User: The target is an ATP-binding protein from Actinomycetes: MTEQTGTRELEEITSDDTLEHVHALLADLLRTCPVGDMDAMQFELALAEIGANIIEHARDGSTVHLRLEVEVTPDRIEARYRDDGHPARVDLDAVSLPEDVAERGRGLAIAVRVLDELSYRRSDGHNLWRLVRNRTA

The starting nanobody, numbered sequentially like the target, is: QVQLVESGGGLVQPGGSLRLSCAASGSTSGINLMGWYRQAPGEQRESVASMDYDGTENYADSVKGRFTISRDNAKNTVALQMNSLKPEDTAVYYCHALRTWDEELRTYWGQGTQVTVSS

Predicted starting complex, target first:
Amino acid sequence: MTEQTGTRELEEITSDDTLEHVHALLADLLRTCPVGDMDAMQFELALAEIGANIIEHARDGSTVHLRLEVEVTPDRIEARYRDDGHPARVDLDAVSLPEDVAERGRGLAIAVRVLDELSYRRSDGHNLWRLVRNRTA
Amino acid sequence: QVQLVESGGGLVQPGGSLRLSCAASGSTSGINLMGWYRQAPGEQRESVASMDYDGTENYADSVKGRFTISRDNAKNTVALQMNSLKPEDTAVYYCHALRTWDEELRTYWGQGTQVTVSS
């Protein structure tokens, strides 16, 4: 029964622990605002794939500040990532078709498959990702 | 914004054929990938077939050899020719588009068209 609304946020410099912090943030939110098991599992998968993409961009030695907000409403689960890393290479990320394409393309393909909305844009030195999954229960 | 409108669904007997069509309208420049997903009742949505702007095709193993995707980049349309249909192909079929620009990526879904394969 998922009729409550809730929001959680994190903000940090990316590190090897950041994905664990993302998973923990979502788990804490879903403990207080339960959603259907399929919606929870699929949203977590998409959230982690986009998060991993952001963290991977930081591996070229730059300091990347990451902000994540996750919200549950009766209608949906929504997350917004904001980071100040390099722009995502959207052409590479959009090519998700052949099995022998780079690992990054496969993660984006997963997110596309499980989300009702996925968008990315670059604005004022920041990458902005929006993830939405409509709830069935 | 991009709107996707599907057509061509219906009821067909096993072994029959259907052709699905999808037209994209609105802000259609930058549509890189177009394709089809399907969802049966109680199932998760799954990829069926897709084609990028360059013509690279991808198919789910369950439909290879039976389904053929085609795309007209000038008209921003994608079609799915479905031959040798089986009861397990019964699902709502959704058109999907991935729009990419240097600083933007966005996904779009159609409302879906029902395909029913039954004797």

All structures and binding effects here are computed, not measured.

Binder Asp52, in CDR2, has no lasting contact with the target. What does D52K do?

Model: It is expected to enhance affinity and is kept. Lys52 forms a salt bridge with target Asp93, so a positive charge probably suits this spot better than a negative one.

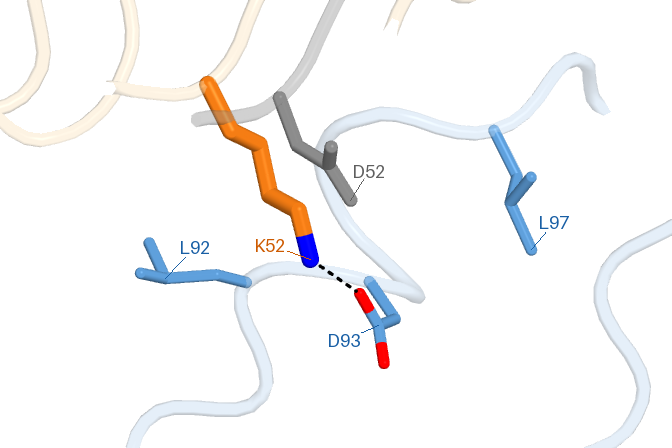
D52K, with the old side chain gray, the new one orange, and target Leu92, Asp93 and Leu97 blue. The close-ups each come from a single predicted structure, whose polar contacts are dashed; the text counts only contacts that most of the models share.

User: In CDR3, Leu98 rests against target Leu92. What about L98I?

Model: Computed binding is about the same, so the edit is set aside. Ile98 touches target Leu92 and Val112, but binder His96 and Thr107 lose Val112, perhaps an even trade.

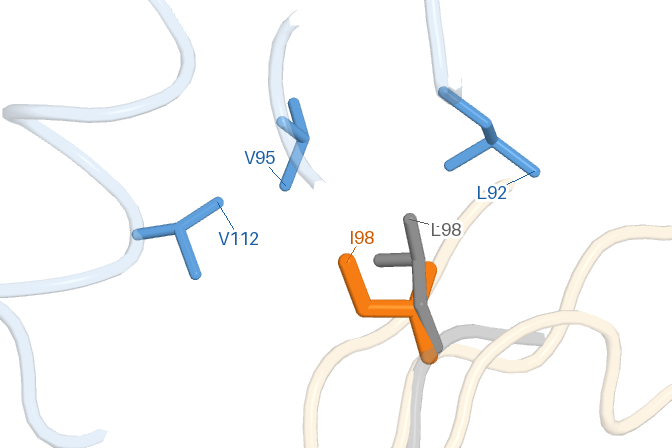
L98I beside target Leu92, Val95 and Val112.

User: And L98I+L105W? Leu105, also in CDR3, touches target Val90 and Leu118 and pairs backbones with Tyr120.

Model: This design is predicted to bind more tightly, and both edits carry forward. Trp105 retains those contacts and adds packing against target Leu108, Tyr120 and Trp129. Since L98I alone changes little, the gain likely comes from the large ring filling this hydrophobic patch.

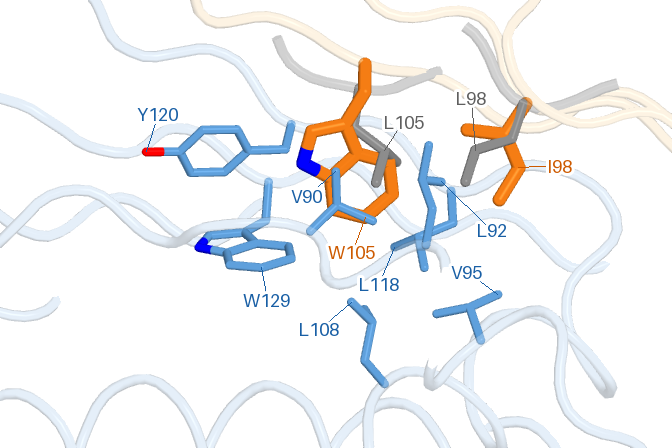
L98I+L105W among target Val90, Leu92, Leu118, Tyr120 and Trp129.

User: Asn32 in CDR1 contacts target Leu92, and His96 in CDR3 grazes target Val112. How does N32A+H96V fare?

Model: Computed binding goes down sharply, and neither edit stays. Ala32 hardly reaches Leu92, and Val96 has no stable contact. Framework hydrogen bonds to target Glu99 and Arg113 also disappear, which may outweigh a new salt bridge from binder Arg45 to target Asp116.

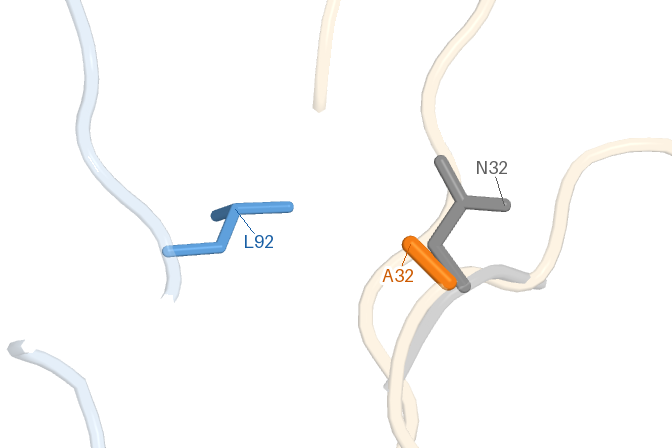
N32A beside target Leu92.

User: What about L33Y+S50N+T100G? Leu33 in CDR1 touches target Ser96, Ser50 in CDR2 hydrogen-bonds to that serine's backbone, and Thr100 in CDR3 brushes target Val90.

Model: Computed binding goes up, making this the best design so far. Tyr33 lies against target Leu92, Asp93 and Ser96 and hydrogen-bonds to Asp93. Asn50 preserves the bond to Ser96, Gly100 skims Leu92, and binder Trp105 now reaches Leu92 too. A closer fit to this helix may help, though no single edit can be credited.

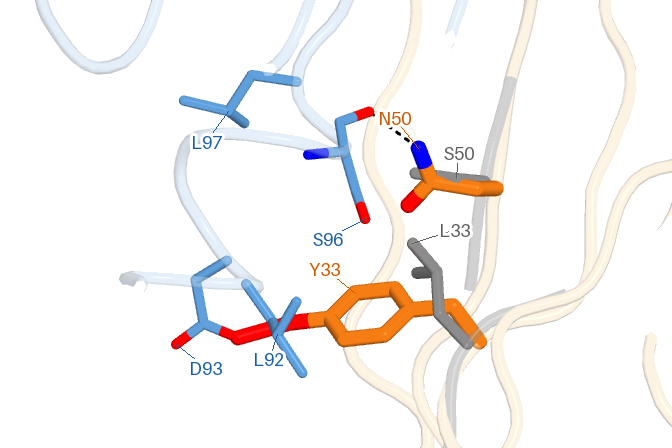
L33Y+S50N near target Leu92, Asp93 and Ser96.

User: Binder Asn50 bonds to target Ser96, while Ile98 and, faintly, Gly100 meet target Leu92. What follows from N50Y+I98F+G100F?

Model: The design is predicted to bind much more weakly and is dropped. Tyr50 touches Ser96 without the hydrogen bond, Phe98 reaches target Leu92, Val95 and Val112, and Phe100 finds no steady partner. Binder Asp61 also loses target Asp100. Three added rings may be too bulky.

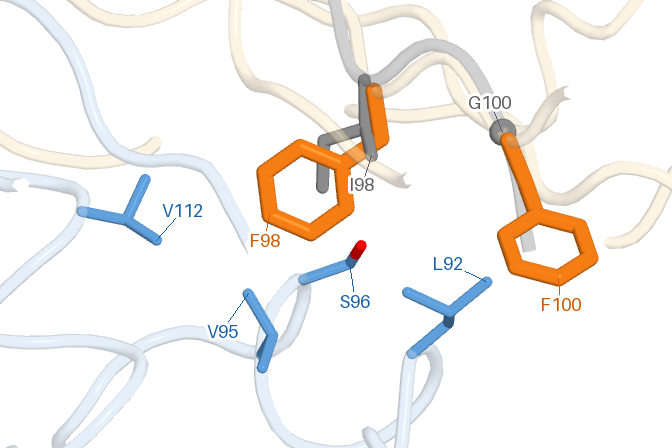
I98F+G100F with target Leu92, Val95, Ser96 and Val112.

User: N50P+K52G changes binder residues that bond to target Ser96 and Asp93. What happens?

Model: Predicted affinity holds roughly level, and the edits are not adopted. The hydrogen bond and salt bridge vanish, while Pro50 nestles against target Ser96 and Pro98, which may compensate.

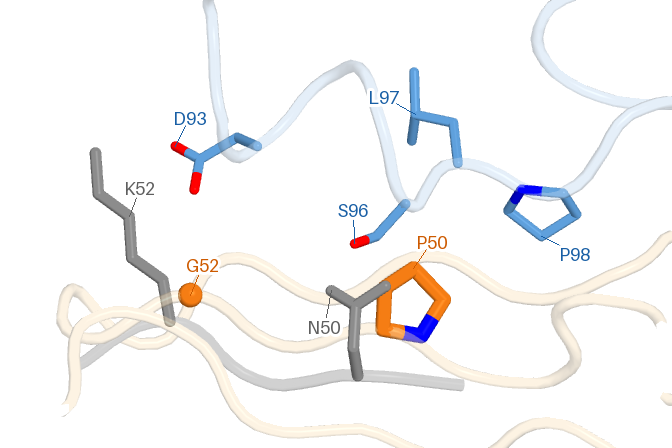
N50P+K52G near target Asp93, Ser96 and Pro98.

User: And N58A+R106A+T107Y? Asn58 in CDR2 touches target Leu97. In CDR3, Arg106 salt-bridges to target Glu117 and touches Ser119, while Thr107 meets target Val112 and hydrogen-bonds to Leu118.

Model: These edits are expected to reduce affinity greatly and are discarded. Ala58 loses contact, Ala106 retains only Ser119, and Tyr107 keeps the backbone pairing with Leu118 but loses threonine's side-chain bond. The nanobody shifts, possibly to accommodate the ring, though the edits' effects cannot be separated.

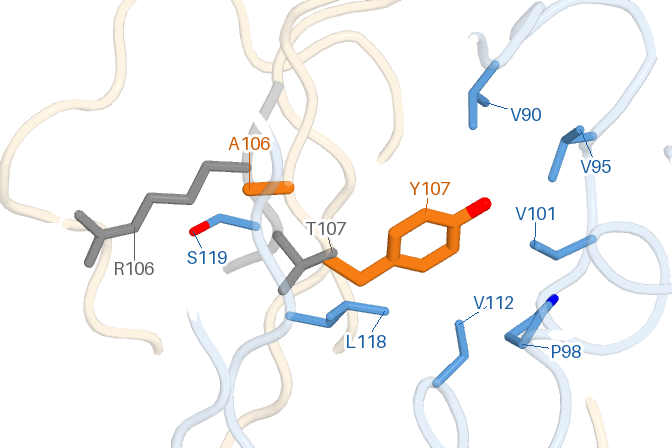
R106A+T107Y near target Val112, Leu118 and Ser119.

User: Binder Tyr33 covers target Leu92, Asp93 and Ser96. What does Y33T do?

Model: It leaves computed binding essentially unchanged, and Tyr33 stays. Thr33 makes no lasting contact, suggesting the tyrosine contributes less than its contacts imply.

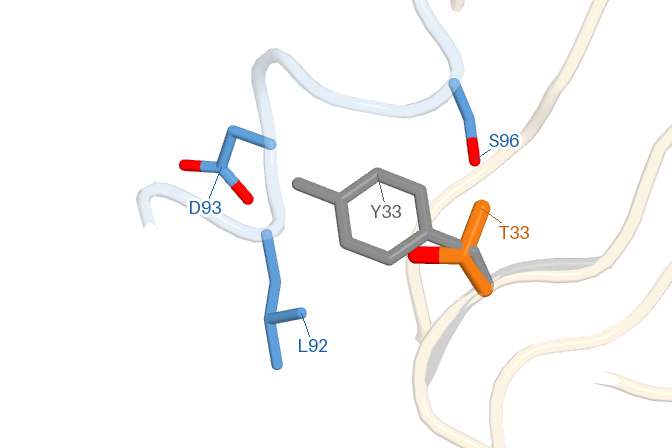
Y33T beside target Leu92, Asp93 and Ser96.

User: What about R106G, where the arginine meets target Glu117 and Ser119?

Model: Computed binding goes down, so Arg106 remains. Gly106 only grazes target Leu118 and Ser119. Glycine's flexibility may loosen the stretch of CDR3 that pairs with this strand.

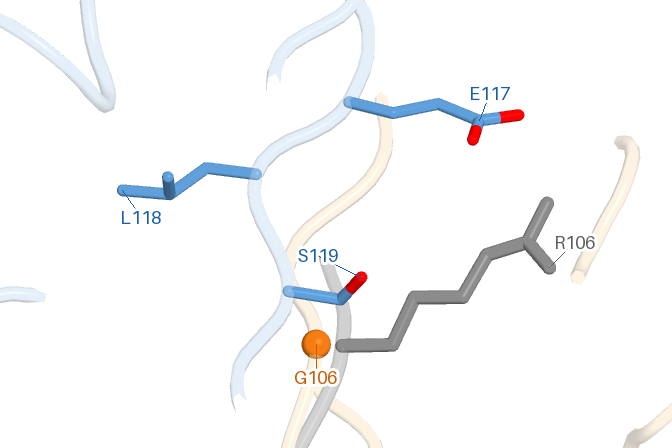
R106G along target Glu117, Leu118 and Ser119.

User: Glu104 in CDR3 lies against target Arg121. How does E104L fare?

Model: The design is predicted to bind far more weakly and is not kept. Leu104 still touches Arg121, so the contacts don't explain the drop. Lost attraction between opposite charges is one possibility.

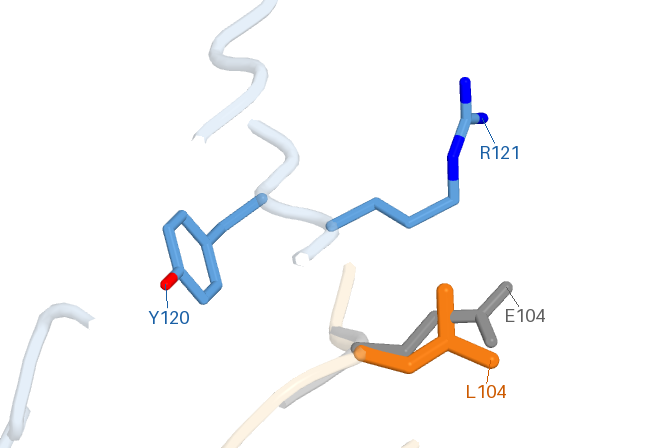
E104L beside target Tyr120 and Arg121.

User: And Y33I+D102N+R106F? Binder Tyr33 and Arg106 bond to target Asp93 and Glu117, and Asp102 in CDR3 brushes target Ala88, Leu92 and Tyr120.

Model: Computed binding goes down steeply, leaving the best design so far in place. Ile33 keeps only target Leu92, Phe106 only target Ser119, and Asn102 the same faint contacts. Changed charge or shape could be responsible, but no edit is isolated.

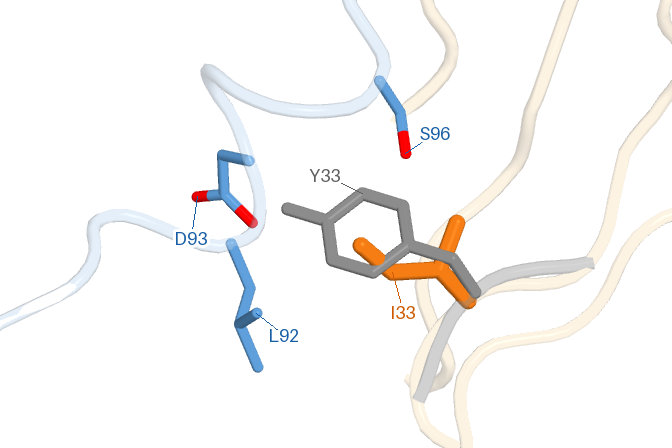
Y33I near target Leu92, Asp93 and Ser96.

User: Binder Asn32 now just skims target Leu92, and Arg106 pairs with target Glu117. What does N32I+R106Q do?

Model: It is expected to reduce affinity substantially and is dropped. Ile32 settles against Leu92, Gln106 touches only target Ser119, and binder Tyr33 loses target Asp93. Both designs replacing Asn32 fare poorly, hinting that it matters, though each carries another edit.

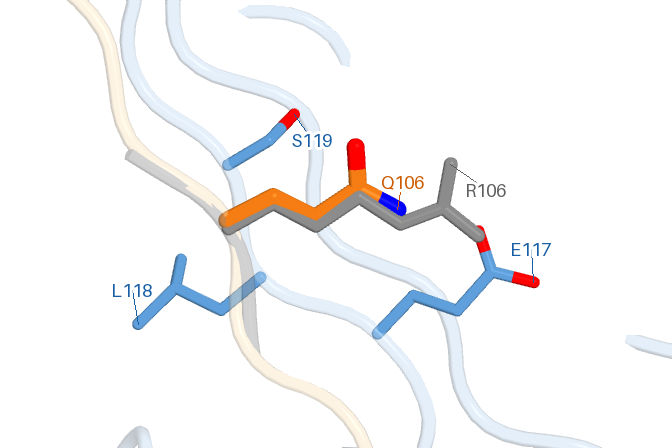
R106Q along target Glu117, Leu118 and Ser119.

User: Binder Trp105 contacts target Val90, Leu92, Leu118, Tyr120 and Trp129. What about W105Y?

Model: The nanobody is predicted to bind more weakly, so Trp105 stays. Tyr105 holds the backbone bond to Tyr120 but loses Leu118 and Trp129, probably because its smaller ring fills the patch less well.

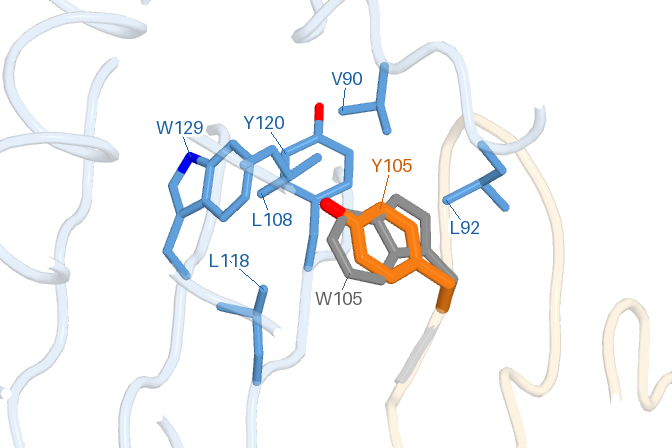
W105Y among target Val90, Leu118, Tyr120 and Trp129.

User: And R106H, at the arginine touching target Glu117 and Ser119?

Model: Computed binding hardly moves, and Arg106 is retained. His106 touches only Ser119, so the salt bridge appears dispensable, and its loss alone is unlikely to explain the earlier drops.

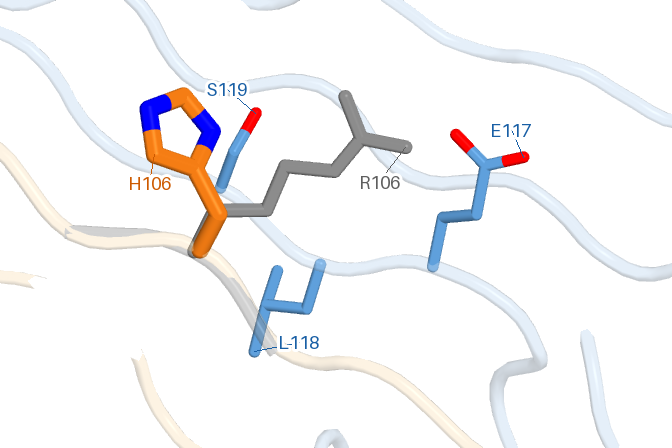
R106H along target Glu117, Leu118 and Ser119.

User: Which design is best overall, and what does this target want?

Model: The best carries L33Y+S50N+D52K+L98I+T100G+L105W and is predicted to bind far more tightly than the start, with a confidently modelled interface: QVQLVESGGGLVQPGGSLRLSCAASGSTSGINYMGWYRQAPGEQRESVANMKYDGTENYADSVKGRFTISRDNAKNTVALQMNSLKPEDTAVYYCHAIRGWDEEWRTYWGQGTQVTVSS

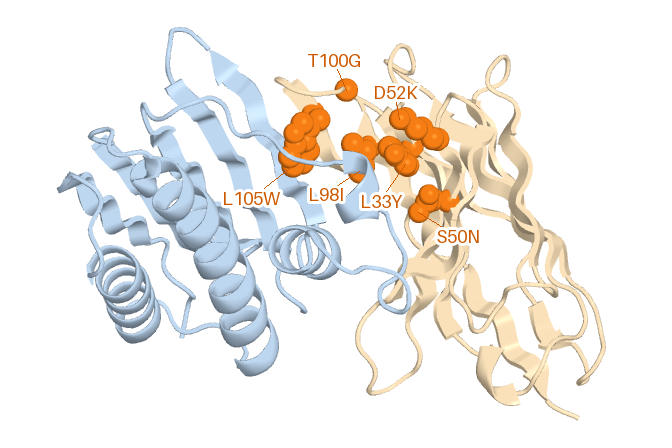
The final complex, with the target pale blue, the binder pale orange and the changed side chains as orange spheres.

The predictions favor a CDR3 whose residues 103, 105 and 107 pair backbones with target Arg122, Tyr120 and Leu118. The clearest binder preferences are tryptophan at 105, filling the hydrophobic patch, and glutamate at 104, beside target Arg121. Position 106 accepts arginine or histidine.

Facing target Asp93 and Ser96, the binder has more freedom. Lysine is favored over aspartate at 52, though Gly52 with Pro50 does about as well, and 33 takes tyrosine or threonine.

The predictions disfavor leucine at 104, tyrosine at 105 and glycine at 106. Less certainly, since those edits come in combinations, they argue for keeping binder Asn32, His96 and Thr107 and against crowding 50, 98 and 100 with aromatic rings.